Fitting a minibinder to a HEPN domain protein

A largely helical surface that mixes tyrosine rings and aliphatic patches with amides and charges poses a chemical problem: a binder must cover the greasy parts while giving any polar group it buries a partner to replace water. Here the surface belongs to a RiboL-PSP-HEPN domain-containing protein from Bacillaceae, and the binder has 69 residues. All structures and binding effects below come from computation, not measurement.

Target sequence: MKRRITFSGENKSLEDIVNFYNLCKSALLKYKENIKKGLEIPEEFIGFTPEELDQHFKDKIEELENLICLDLLAAVEAKLRMDYLTRVYNRKKDHLSRIFRHIYKEKAERASLDEDILESWKEQYPQAKKYISDYKGALQLRHWLAHGRYWTPKLGKKYDLLTVYTICKNLVDYLQI

Starting binder sequence: SDLDSMSTEELKALKERKSRRVKRLLARLKRMGAAGADDEAIDAVKEENDAVQRKLFLVQMKIAERAAQ

Backbone model:
Amino acid sequence: MKRRITFSGENKSLEDIVNFYNLCKSALLKYKENIKKGLEIPEEFIGFTPEELDQHFKDKIEELENLICLDLLAAVEAKLRMDYLTRVYNRKKDHLSRIFRHIYKEKAERASLDEDILESWKEQYPQAKKYISDYKGALQLRHWLAHGRYWTPKLGKKYDLLTVYTICKNLVDYLQI
Amino acid sequence: SDLDSMSTEELKALKERKSRRVKRLLARLKRMGAAGADDEAIDAVKEENDAVQRKLFLVQMKIAERAAQ
């Protein structure tokens, strides 16, 4: 008898992640402005020119944006895996769900996001191919970020926060997951 | 930019208009896919949707920036 995964309820929506980004960015910018006004000048910023301070916080915001990209990509994976398991557990009768039950017999929760879940979506809904391909491309960024950015990535396009958000949002909306 | 000159109320109205546009474009893409529309027509609608989503994100960011002031 196979045990079913109990969903934690801790997976974040894309909106929750963007709201957190906005809060963190606002806090960083407020901190920078307080330093510029002479309020609470930490030792590490003593002697900074205004340009050096601006560049420092620009770099910190870019680091925050990388973490947010990682979180957005992971949130979409969670939605895809939860949809896969929900279709299996509730024994939904559409053709995609029948394919997912076949995969579940062999792999259970260990189904590959790429080769099993996304490939099944693409096969059953060829019109989703572009959105799936865009998300797969962005997952190379996730691997780079999650493993410490130690190599020079061979990315086919620039994956800034705006691009990653758009890719994630379009896929979630199109698949209705 | 144009967003700098808009009030917060105008930005929120723009957010709602763009959100409705995204919803309509995605519904259109689903209908086109089901009807077997050619790839060129689908790609054009996808490109419009991508542009609207990018604009929507920037509007959300501007609203959040003003709330922090």

The starting design, which has no reliable modelled placement on the target, is the first running best. Each variant makes its replacements in the binder and is compared with the running best.

In the computational model, does K46Q + A68S tighten or loosen the complex? Prediction: It tightens it greatly. The binder now finds a definite position. Gln46, on its second helix, hydrogen-bonds to the backbone of target Gln127 and lies against target Lys130 and Tyr131. Ser68, near the end of that helix, only grazes target Ser26 and Lys30. Neither replacement can be credited alone, and both are carried forward.

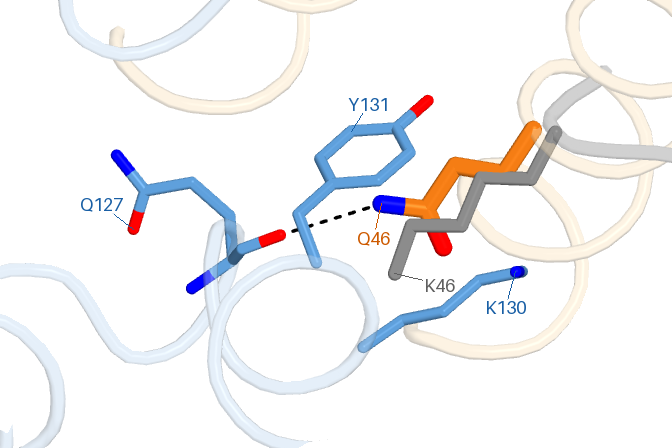
K46Q beside target Gln127, Lys130 and Tyr131, with the old side chain gray, the new one orange and target residues blue. Only one of the repeated predictions is pictured each time, with dashes for its possible hydrogen bonds; a bond that most other predictions lack is treated as absent in the text.

Does L26H + S68Q confer improved predicted recognition of the target? Prediction: No; recognition is about the same. His26, on the binder's first helix, rests against target Asp173 and Tyr174 as leucine does. Gln68 makes fuller contact with target Ser26, and its backbone hydrogen-bonds to target Lys30. Contacts shift elsewhere without net benefit, and the running best stands.

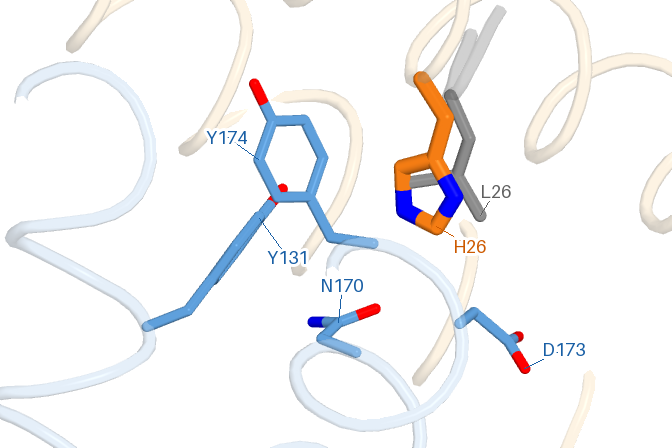
L26H with target Tyr131, Asn170, Asp173 and Tyr174.

Does N49H hurt modelled binding? Prediction: Yes, it hurts. Asn49, on the second helix, hydrogen-bonds to target Tyr131 and Asn170, whereas with histidine the binder has no dependable placement. This design may not accommodate a ring in place of the small amide, and asparagine stays.

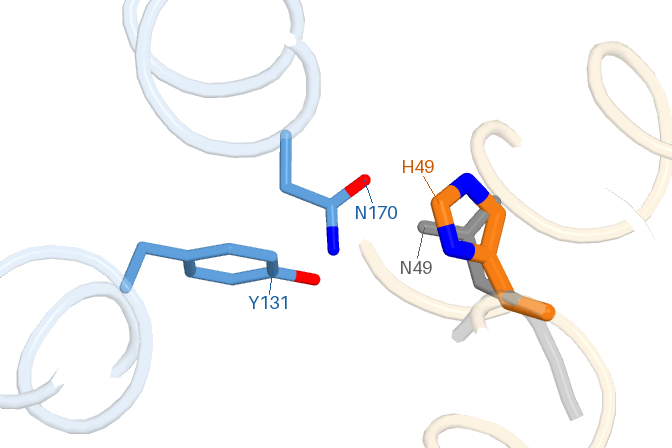
N49H with target Tyr131 and Asn170.

Is the L26H + D50Y variant computed to bind worse than the running best? Prediction: Yes, far worse. Binder Leu26 touches target Asp173 and Tyr174, and Asp50 skims target Thr166 and Asn170, but the variant has no settled position. Since His26 was tolerated earlier, suspicion falls on the bulky Tyr50. Both replacements are dropped.

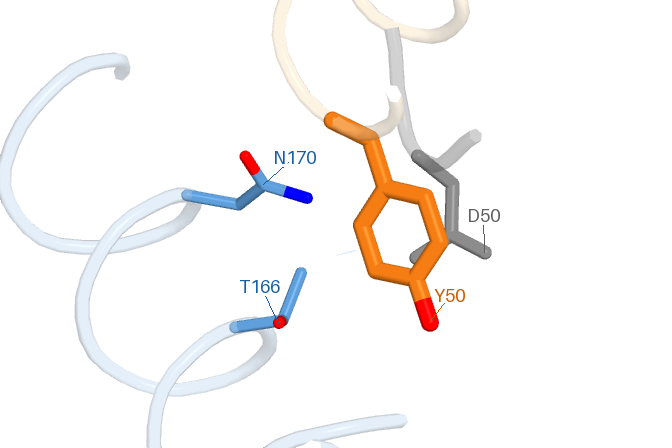
D50Y with target Thr166 and Asn170.

Say whether K30H raises predicted binding. Prediction: It does. Binder Lys30, on the first helix, engages only target Gln176. Histidine keeps a hydrogen bond to that residue, adds one to the backbone of target Tyr174 and leans against that tyrosine. A compact ring that can both pack and hydrogen-bond seems to suit this spot better than a flexible chain. His30 joins the running best.

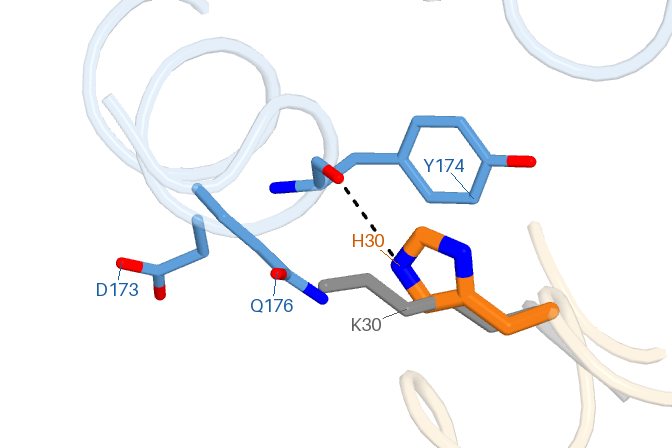
K30H with target Asp173, Tyr174 and Gln176.

In the model, does G33A + E47D tighten or loosen the complex? Prediction: It tightens it. Binder Gly33 hardly reaches target Gln127, while alanine's methyl group settles against it and may also steady the first helix. Asp47 brushes target Lys130, where glutamate has no lasting contact. Binder Leu29 and Asn49 lose their contacts with target Tyr131, yet the pair wins overall and is carried forward.

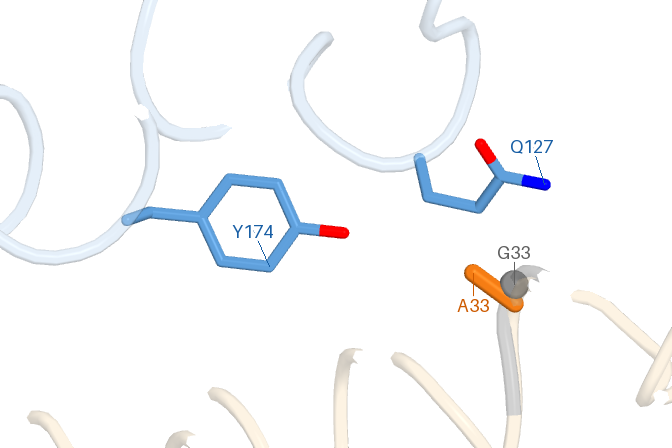
G33A with target Gln127 and Tyr174.

Does Q46H + R54Q confer improved predicted recognition? Prediction: No, recognition worsens sharply. His46 keeps glutamine's contacts and adds a hydrogen bond to target Tyr131. Gln54, on the second helix, still touches target Leu162 and Thr166 but lacks arginine's hydrogen bond to target Thr163. Binder His30 also loses its bond to target Gln176. These losses may outweigh the gains, though the replacements cannot be judged separately. Neither is kept.

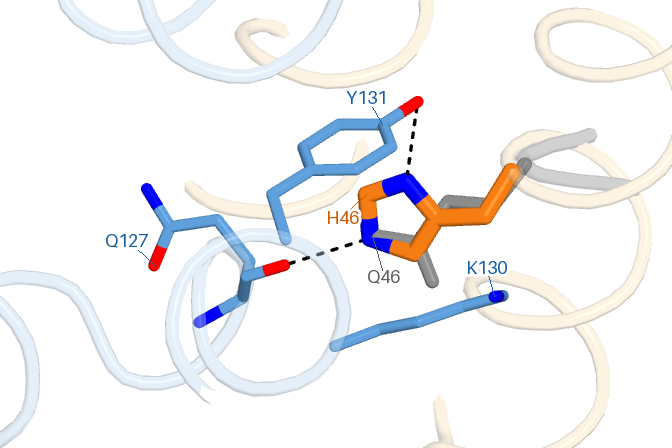
Q46H with target Gln127, Lys130 and Tyr131.

Does A33T + L58V hurt modelled binding? Prediction: Yes, it does. Thr33 meets target Gln127 as alanine does, but the shorter Val58 gives up leucine's contact with target Leu162, and the bond from binder His30 to target Gln176 goes. Both new side chains are beta-branched, which helices tend to disfavor, so reach may not be the whole explanation. The running best is unchanged.

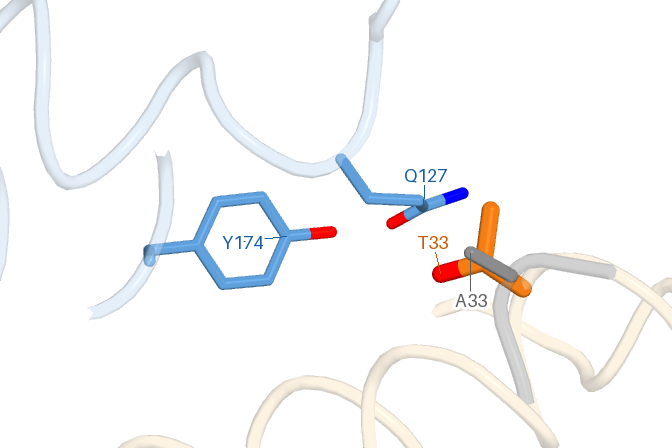
A33T with target Gln127 and Tyr174.

Is the N49H variant, now made on a design carrying His30, Ala33 and Asp47, computed to bind worse than the running best? Prediction: No, it's better. Here binder Asn49 bonds only to target Asn170, while histidine hydrogen-bonds to and nestles against both Asn170 and Tyr131. Binder Gln53 and Arg54 gain contact with target Asn170 and Thr163, respectively. The intervening replacements may have seated the binder so that the ring fits, showing how much an outcome can depend on context. His49 is adopted.

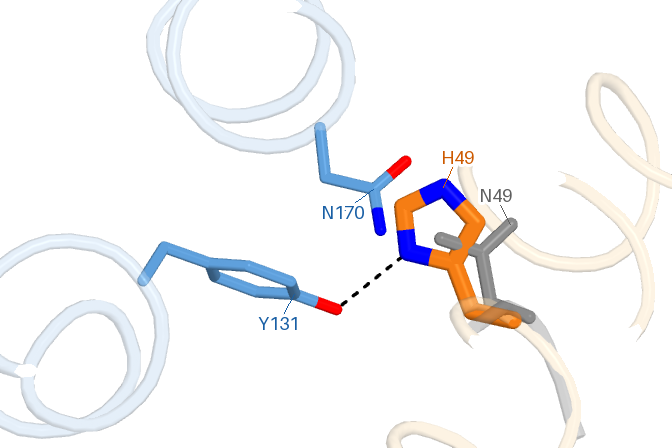
N49H with target Tyr131 and Asn170.

Say whether H49Y raises predicted binding. Prediction: It doesn't; it lowers it. Tyrosine still lies against target Tyr131 and Asn170 but hydrogen-bonds to neither, and the contacts just gained by binder Gln53 and Arg54 disappear. The position apparently needs well-placed polar atoms as well as a ring, so His49 remains.

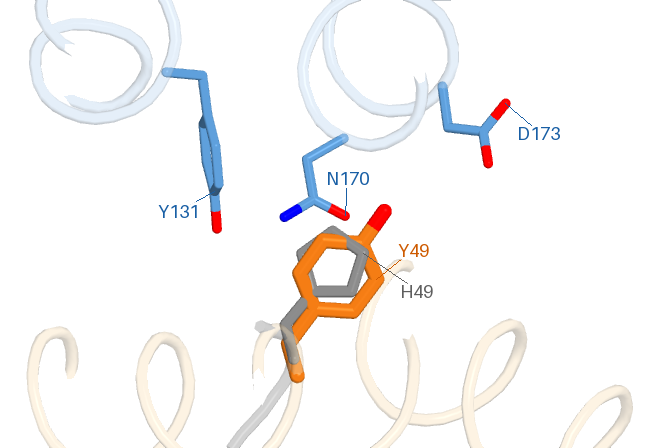
H49Y with target Tyr131, Asn170 and Asp173.

In the model, does A33I + Q46N tighten or loosen the complex? Prediction: It loosens it considerably. Ile33 extends its contact from target Gln127 to Tyr174. Asn46, a methylene shorter than glutamine, loses the target's Gln127 backbone and Lys130 and bonds to Tyr131 instead. Binder His49 meanwhile loses its hydrogen bonds, suggesting a disturbance of the whole polar cluster. The pair is set aside.

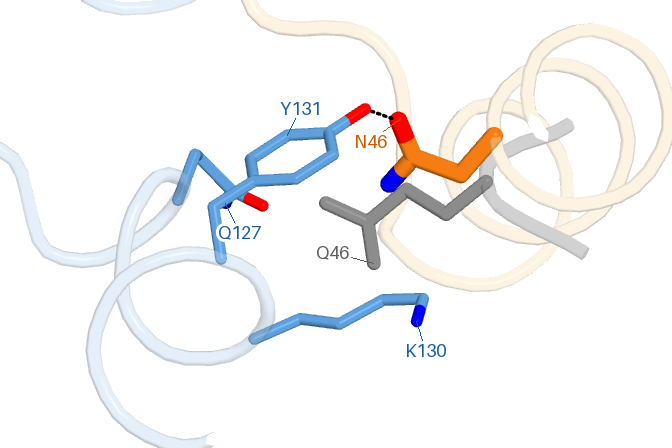
Q46N with target Gln127, Lys130 and Tyr131.

Does R54L confer improved predicted recognition? Prediction: No, recognition is far worse. Arginine stretches across target Leu162, Thr163 and Thr166 and hydrogen-bonds to Thr163. Leucine retains only Leu162, and binder Met61 leaves target Val18. A new salt bridge from binder Asp50 to target Lys130 does not compensate. Arg54 stays, probably valuable for combining a long hydrocarbon stem with a polar tip.

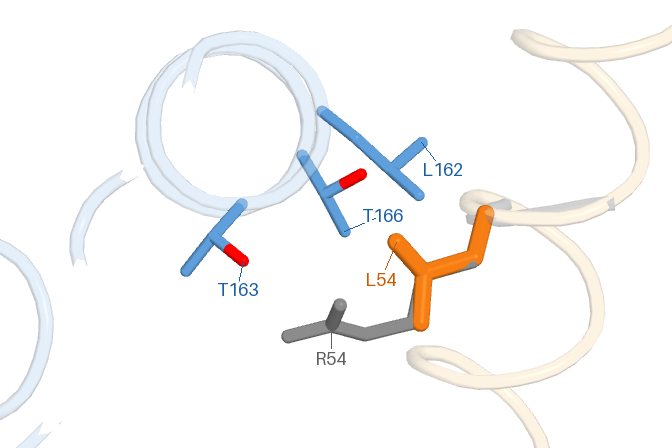
R54L with target Leu162, Thr163 and Thr166.

Does A33N + Q46N hurt modelled binding? Prediction: Yes, badly. Asn33 adds a hydrogen bond to target Gln127. Asn46 touches target Lys130 but again trades the Gln127 backbone bond for one to Tyr131, and binder His49 loses its bond to target Asn170. Asn46 is common to this variant and the Ile33 one, making it the likelier cause, though it is never tested alone. Neither replacement is retained.

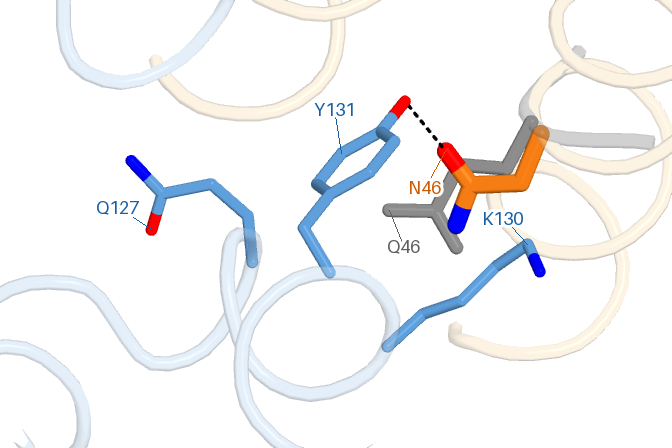
Q46N with target Gln127, Lys130 and Tyr131.

Is the Q46K variant computed to bind worse than the running best? Prediction: No, they're comparable. Lysine preserves the backbone bond to target Gln127 and the contacts with Lys130 and Tyr131, and bonds further to Gln127. Reach seems to matter more than charge here. Lys46 is also the starting residue, so glutamine is not essential in this context, although it stays in the running best.

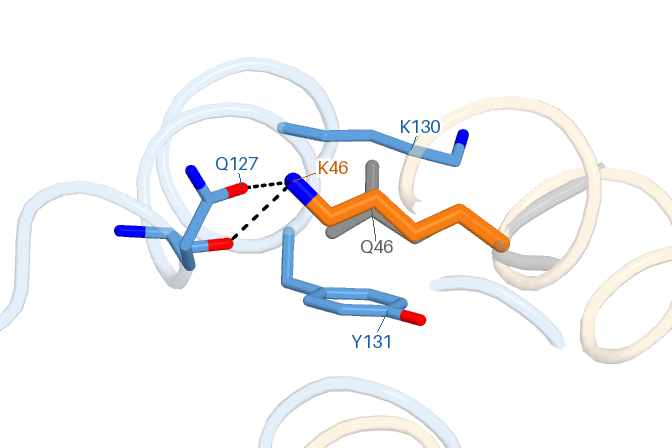
Q46K with target Gln127, Lys130 and Tyr131.

Say whether L26E + D50G raises predicted binding. Prediction: It doesn't; it lowers it. Glu26 gives up leucine's contact with target Asp173 and Tyr174 and brings a negative charge near Asp173. Gly50 skims target Thr166 and Asn170 as aspartate does, but may weaken the helix. Repulsion and added flexibility are both plausible costs, and the variant is discarded.

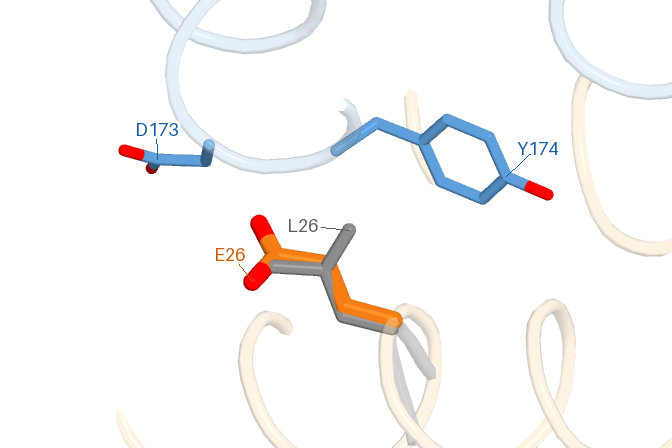
L26E with target Asp173 and Tyr174.

In the model, does F57N + L58A tighten or loosen the complex? Prediction: Neither; it is about as tight as before. Binder Phe57 covers target Val18, Leu161, Leu162 and Tyr165, whereas asparagine keeps only Tyr165 and hydrogen-bonds to Thr166. Ala58 still touches target Leu162, and binder Met61 picks up Leu161. With polar contacts also lost elsewhere, the interface does not fully explain the even result. The running best stands.

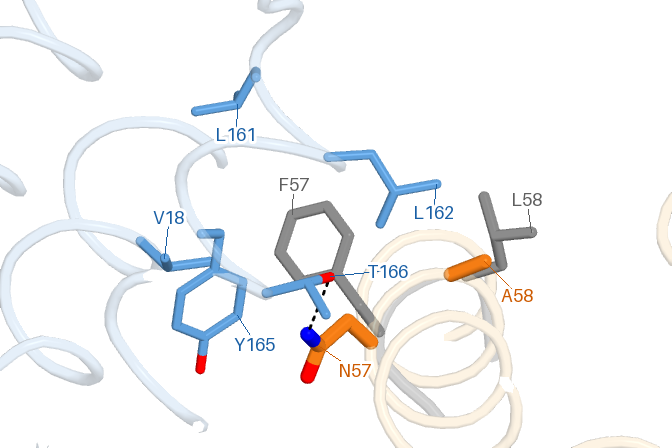
F57N + L58A with target Val18, Leu161, Leu162, Tyr165 and Thr166.

The best design overall carries K30H + G33A + K46Q + E47D + N49H + A68S. It is predicted to bind far better than the start, with a confidently modelled interface.

Final binder sequence: SDLDSMSTEELKALKERKSRRVKRLLARLHRMAAAGADDEAIDAVQDEHDAVQRKLFLVQMKIAERASQ

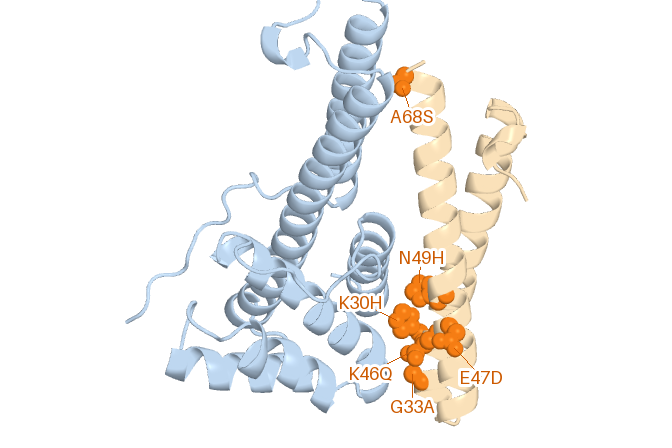
The final complex, with the target pale blue, the binder pale orange and side chains that differ from the start as orange spheres.

For this target, the predictions favor long or ring-shaped polar side chains that both pack and hydrogen-bond. Binder position 46 suits glutamine or lysine reaching the target's Gln127 backbone, and position 54 suits arginine spanning target Leu162, Thr163 and Thr166. Histidine is favored at 30, against target Tyr174, and at 49, between target Tyr131 and Asn170, though the latter only once the other replacements are in place. Alanine serves at 33, and an uncharged residue at 26. Binder Phe57, Leu58 and Met61 cover the hydrophobic patch around target Val18 and Leu162, but the first two can shrink together with little predicted cost.

The predictions argue against leucine at binder position 54 and tyrosine at 49. With less certainty, since these come only in pairs, they also discourage asparagine at 46, glutamine at 54, tyrosine or glycine at 50, anything larger than alanine at 33, valine at 58 and a negative charge facing target Asp173.